The surface this binder covered on its target, a CpXC domain-containing protein from Chloroflexota, consisted mainly of strands near the N-terminus, with adjoining loops and the start of a helix. The 81-residue minibinder met it chiefly with its second and third helices. All structures and binding effects described here were predicted by computation, and none was measured.

Target sequence: MQLRCTYCQTMFAIGREEKLIAIQSMNDENLQYYHAHCPKCRRANRVERLKLEHSYPNWQADLKAITDAPADDSQAGKKL

Starting binder: MRETLDYLREVLDEIERRGPLPNFDMMEAIEFHERIVQDFNNGMSVETVKISITNMIDYLREEIPGFDKYYDIIMEMMRRQ

The two are predicted to dock like this:
């Protein structure tokens, strides 16, 4: 997903891995936006949650695959 | 700078001809390139255009297998300018 920095006007992008981490973070914090940092000026650029989700249609399946991955930290989510 | 942007478009077209990439939005990549071209045509500074190109090819290198050879060529083309 491409972005234009509102501060320095450069174009940059959010890759698949960053999108997934951003959606996970917004789920955990109950947020409707994400702050993407410009790689040039480092200032936060607000991205609406729905825009991120529309740019990654399979995010639910891929996020579930990550949370179900075999790691010691992931075993805590079993139950109820 | 036009030479660099034209080469980058040729690279995107070549990658598209190789067939679909299951985890990559080729249409979005083409739009990204078109927006940088618009910035250049609208008089955005060469320095800012170079940074946008660098951001784009950093993104492409992470998302497209085998992009490193194109990355190096594009970086060298920008260095000459």
């Amino acid at each position: 997903m491409q972005l234009r920095c509102t501060y320095c006007q450069t174009m940059f992008a959010i890759g698949r891995e960053e999108k997934l981490i951003a959606i996970q973070s917004m789920n955990d914090e109950n947020l409707q936006y994400y702050h993407a940092h410009c790689p040039k000026c480092r200032r936060a650029n607000r991205v609406e949650r729905l825009k991120l989700e529309h740019s990654y249609p399979n995010w639910q399946a891929d996020l579930k695959a990550i949370t179900d991955a075999p790691a010691d930290d992931s075993q805590a989510g079993k139950k109820l | 700078m036009r030479e660099t942007l034209d080469y980058l478009r040729e690279v995107l077209d070549e990658i598209e001809r190789r067939g679909p990439l299951p985890n990559f939005d080729m249409m979005e990549a083409i739009e990204f390139h078109e927006r940088i071209v618009q910035d250049f045509n609208n008089g955005m500074s060469v320095e800012t255009v170079k940074i946008s190109i660098t951001n784009m090819i950093d993104y492409l290198r992470e998302e497209i297998p085998g992009f490193d050879k194109y990355y190096d060529i594009i970086m060298e083309m920008m260095r000459r300018q």

At the start, the binder's second helix faced the target's M1, Q2, R4 and M11 to A13, while its third ran along the target's T10 to R16 and reached K40. Each design made one or more swaps in the incumbent, the best binder so far, and was compared with it.

Given F32Y, the binder was likely to bind the target less well. Its F32 had rested against the target's Q2, M11, F12 and A13, but with tyrosine the complex could not be modelled reliably. The added hydroxyl may have lacked room or a hydrogen-bond partner in this largely nonpolar patch. The swap was dropped.

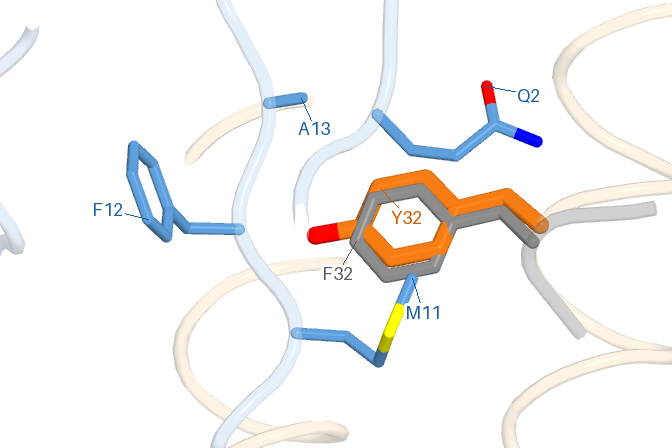
F32Y beside the target's Q2, M11, F12 and A13, with the old side chain gray, the new one orange and target residues blue. Only one of the repeated predictions is pictured each time, with dashes for its possible hydrogen bonds; the description keeps to bonds found in a majority of the models.

In the E28D variant, the predicted interaction was strengthened. Glutamate had touched the target's M1 and Q2 and hydrogen-bonded to their backbone, whereas aspartate only touched M1. However, the binder's E31 gained a hydrogen bond to the target's Q2, and its Y59 gained one to the backbone of M1. The shorter side chain may have let these neighbors settle into place. This design became the incumbent.

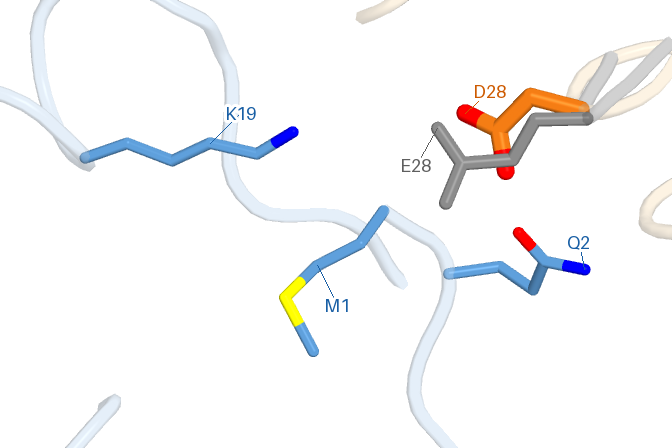
E28D with the target's M1, Q2 and K19.

Probably, I51V left the binder holding the target just as tightly. Valine, one carbon smaller, still lay against the target's T10 and K40, suggesting that the extra carbon mattered little. The binder's T48 traded its hydrogen bond to K40 for contact with T10. The incumbent stayed.

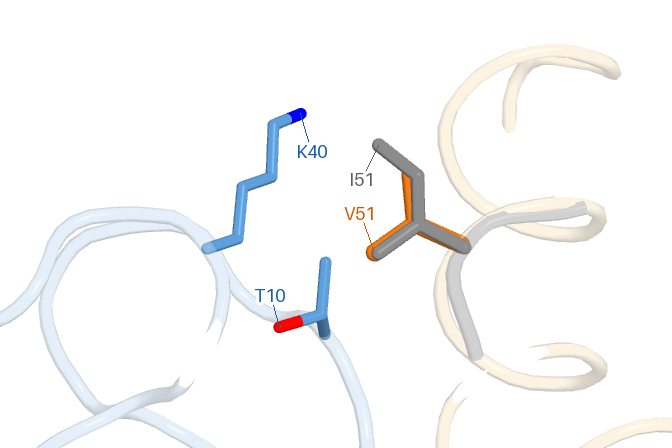
I51V with the target's T10 and K40.

T48D was a probable improvement in binding. Threonine's hydrogen bond to the target's K40 became a salt bridge, as aspartate placed a negative charge by the lysine's positive one. That pairing apparently outweighed the loss of packing between the binder's F32 and the target's A13, and between the binder's S52 and the target's M11. The swap was carried forward alongside E28D.

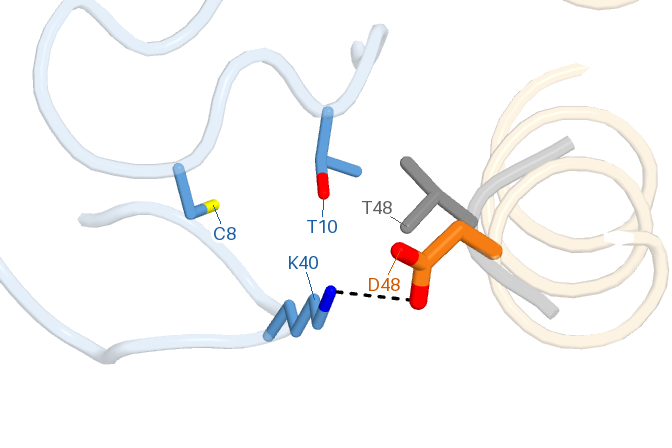
T48D with the target's C8, T10 and K40.

For N55D, the computed verdict was strongly detrimental. Asparagine had hydrogen-bonded to the backbone of the target's M11; aspartate bonded to the backbone of A13 instead, while still touching F12. Contacts shifted elsewhere too, with the binder's N23 leaving the target's R16 and its D28 leaving M1. Asparagine can donate a hydrogen bond to a strand's carbonyl and charged aspartate cannot, which plausibly explained why this near-identical shape fared so poorly. The binder kept N55.

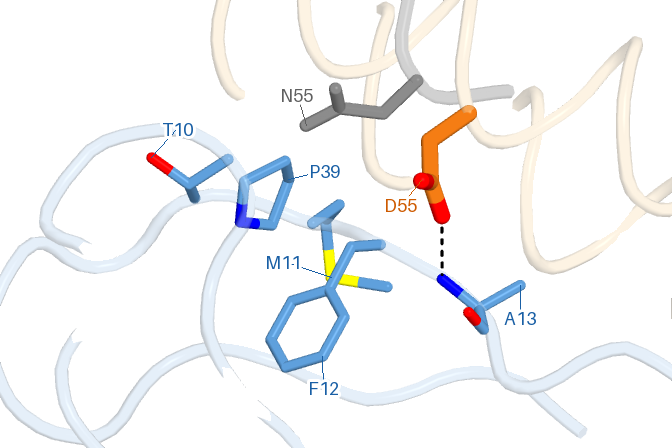
N55D with the target's T10, M11, F12, A13 and P39.

With E31G+I36R, the binder was expected to bind much more weakly. Its E31 had hydrogen-bonded to the target's Q2 and its I36 had leaned on M11, but the variant yielded no dependable binding arrangement. Glycine removed a polar partner and tends to loosen helices, while arginine brought charge to a nonpolar contact. Either could have been responsible, and neither was kept.

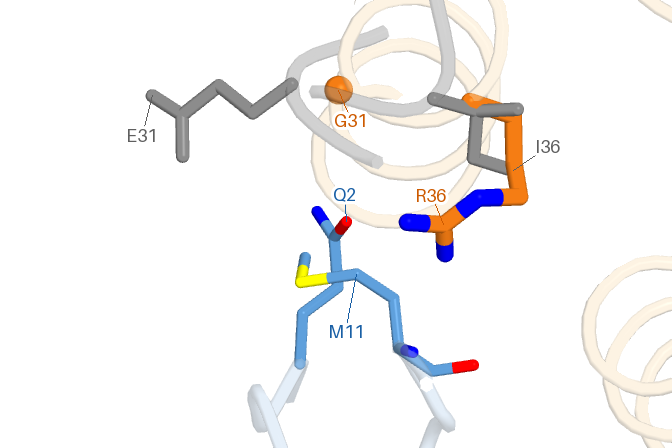
E31G+I36R with the target's Q2 and M11.

In the R35N+Y59H variant, the modelled interaction grew stronger. Asparagine retained arginine's contact with the target's M11 and added a hydrogen bond to Q2, as did the backbone of the binder's D28. Histidine stayed against the target's A13 but gave up tyrosine's contact with G15 and its bond to the backbone of M1. Better pairing with Q2 was a plausible cause, although the swaps were not tested separately. Both entered the incumbent.

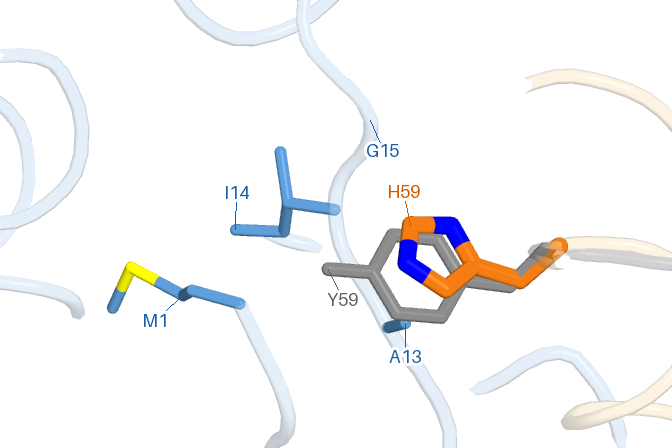
Y59H with the target's M1, A13, I14 and G15.

Tried on this new incumbent, I51V probably left binding about as tight as before. Isoleucine now touched only the target's K40, and valine did the same. Either branched side chain seemed sufficient beside the lysine's hydrocarbon stem, and I51 was retained.

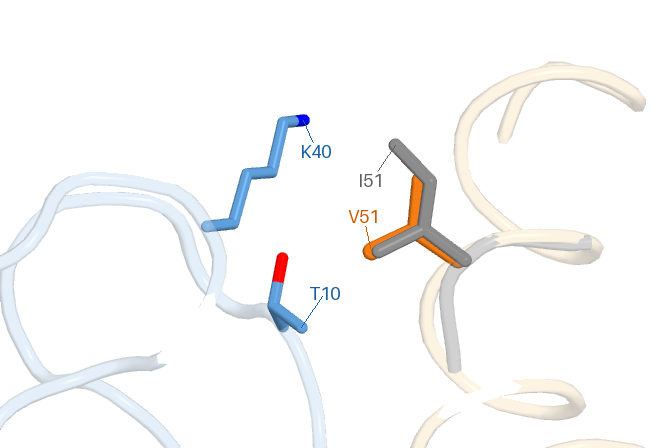
I51V with the target's T10 and K40.

E31K+I36V was a probable impairment, and a large one. Lysine hardly reached the target's Q2, to which glutamate had hydrogen-bonded, while valine maintained contact with M11. The binder's D28 lost the bond from its own backbone to Q2, though F32 gained such a bond and touched the target's A13. The charge reversal looked the likelier culprit, but valine's smaller size could also have contributed. The pair was discarded.

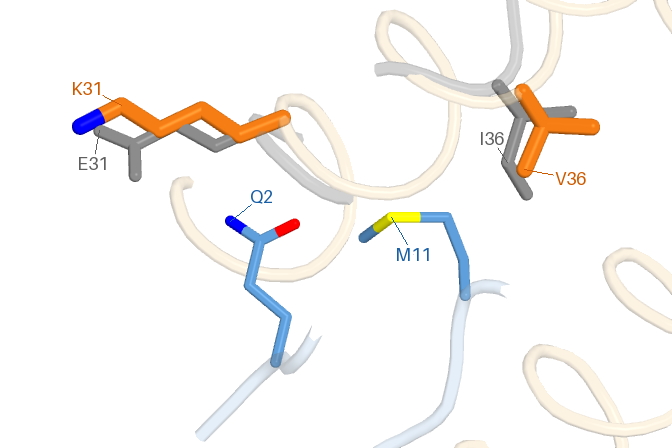
E31K+I36V with the target's Q2 and M11.

The predicted effect of V49I was inconsequential. Neither valine nor isoleucine made lasting contact with the target from this spot on the third helix. The binder's F32 regained contact with the target's A13, without evident benefit, and the incumbent stood.

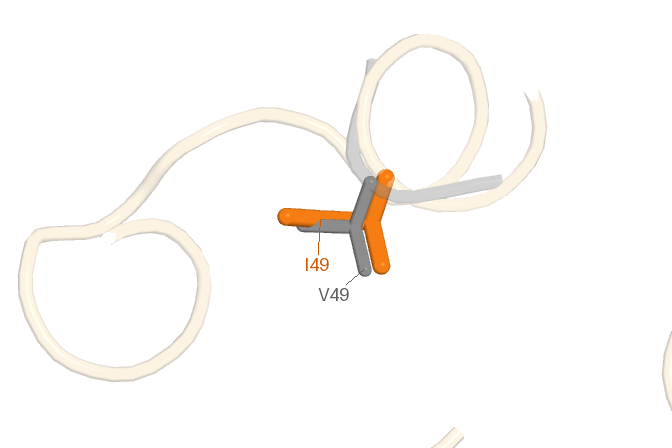
V49I, with no target residue near enough to be drawn.

Given D28H+F32A, the binder was likely to bind far less well. Its D28 had touched the target's M1 and hydrogen-bonded with Q2, and its F32 had covered Q2, M11 and F12. No trustworthy complex emerged for the variant. Alanine presumably left a hollow where the ring had been, and histidine may have crowded the target's N-terminus, but their effects could not be separated. Neither was adopted.

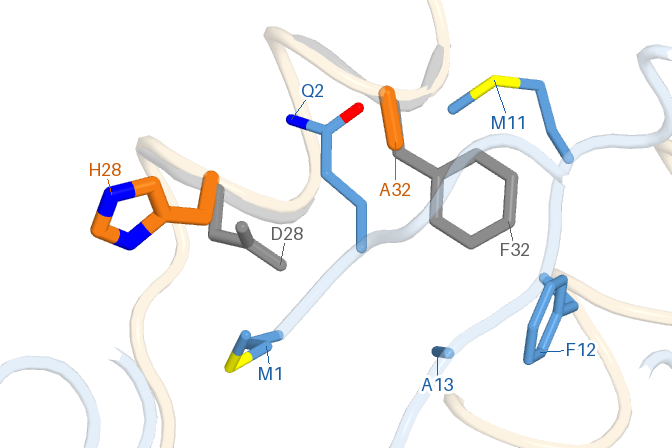
D28H+F32A, laid onto the earlier design's pose, with the target's M1, Q2, M11, F12 and A13.

In the N35L+V46D variant, the computed interaction was weakened. Leucine still touched the target's M11 but could not make asparagine's hydrogen bond to Q2, and the binder's D28 also lost part of its hold on Q2. Position 46 had no stable target contact with either side chain. The lost polar contacts offered one explanation, though aspartate might also have unsettled the binder's fold. The incumbent was unchanged.

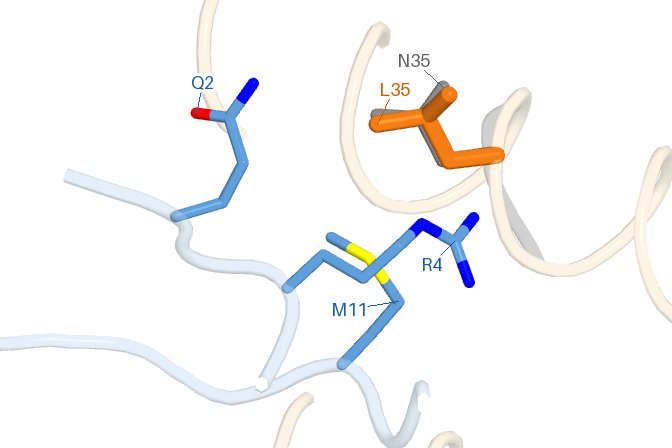
N35L with the target's Q2, R4 and M11.

Probably, D28E+N35G left the binder holding the target less tightly. The restored glutamate bonded to the backbone of the target's M1 and Q2, but glycine lost the hydrogen bond to Q2 and only grazed R4 and M11. The binder's E31 also let go of Q2, and its I36 of M11, while the backbone of F32 gained a bond to Q2. The side chains around Q2 seemed to work as a group, and D28 and N35 were retained.

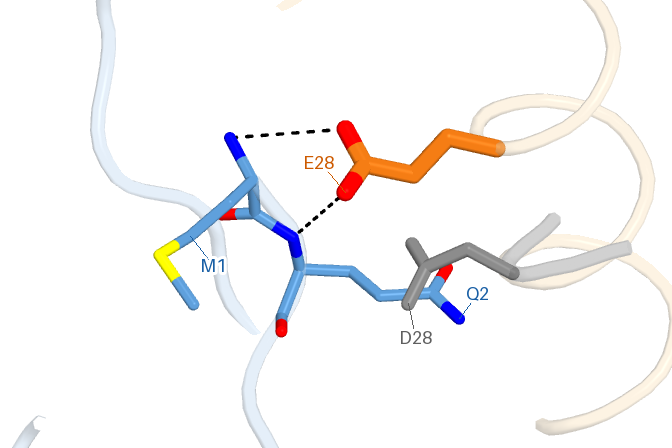
D28E with the target's M1 and Q2.

F32N was a probable severe impairment. With a small polar amide replacing the ring that had covered the target's Q2, M11 and F12, the binder could not be placed with confidence. Since this swap came alone, it was good evidence that the patch favored nonpolar bulk. The phenylalanine stayed.

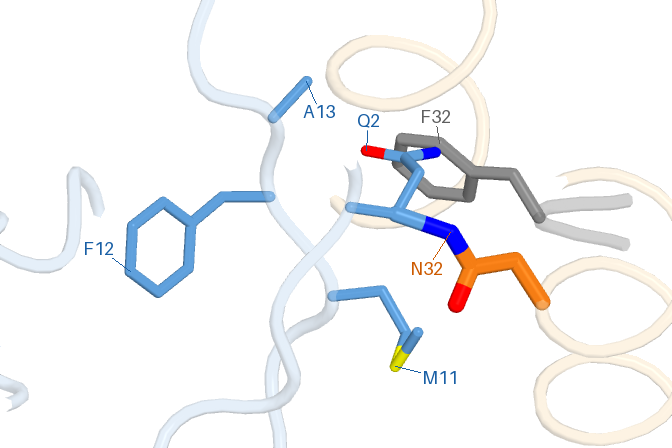
F32N with the target's Q2, M11, F12 and A13.

For F32W+D39P, the predicted verdict was heavily detrimental. The incumbent had F32 against the target's Q2, M11 and F12 and a salt bridge from D39 to the target's R4; the variant had no reliable placement. Tryptophan may have been too large, while proline removed the charge and could have distorted the helix. Neither swap could be blamed alone, and both were dropped.

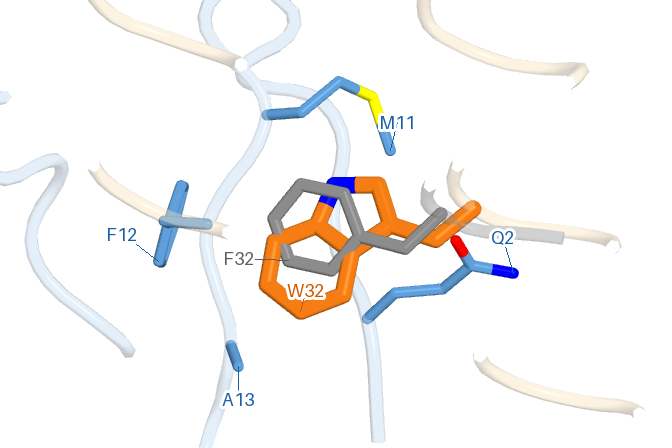
F32W with the target's Q2, M11, F12 and A13.

With M75L, the binder was expected to bind about as well as before. This position on the fourth helix made no sustained contact with the target as either methionine or leucine, so exchanging similar nonpolar residues apparently mattered little. The incumbent remained.

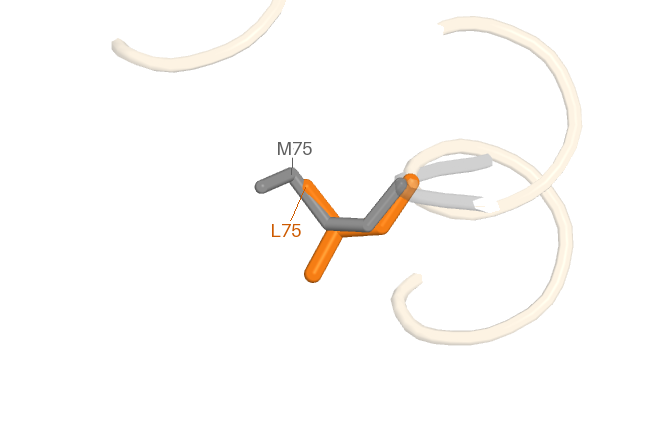
M75L, with no target residue within drawing range.

The best design overall carried E28D+R35N+T48D+Y59H. It was predicted to bind far better than the starting binder, with a confidently modelled interface.

Final binder: MRETLDYLREVLDEIERRGPLPNFDMMDAIEFHENIVQDFNNGMSVEDVKISITNMIDHLREEIPGFDKYYDIIMEMMRRQ

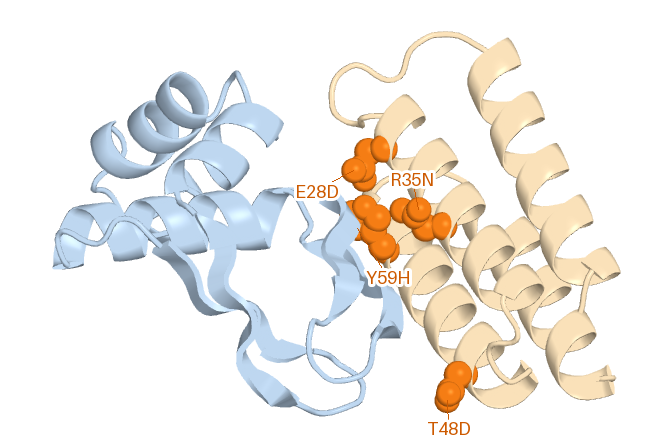
The whole final complex, with the target pale blue, the binder pale orange and side chains that differ from the start as orange spheres.

For this target, the predictions favored a nonpolar center bordered by well-matched polar groups. At the center, the binder's position 32 needed phenylalanine over the target's Q2, M11 and F12, with I36 also against M11. Around the target's Q2, the favored combination was a short acid at binder position 28, glutamate at 31 and asparagine at 35, accompanied by histidine at 59 against the target's A13. Along the strand, a neutral amide at binder position 55 was preferred, bonding to the backbone of the target's M11 together with the binder's S52. Aspartate at 48 suited the target's K40. The binder's D39 paired with the target's R4, and its N23 and E63 met R16, though none of these was tested alone.

The predictions argued against replacing the binder's F32 or putting an acid at 55 and, less directly because those swaps came in pairs, against stripping the target's Q2 of its partners at 31 and 35. Conservative nonpolar swaps at binder positions 49, 51 and 75 were tolerated but brought no predicted gain.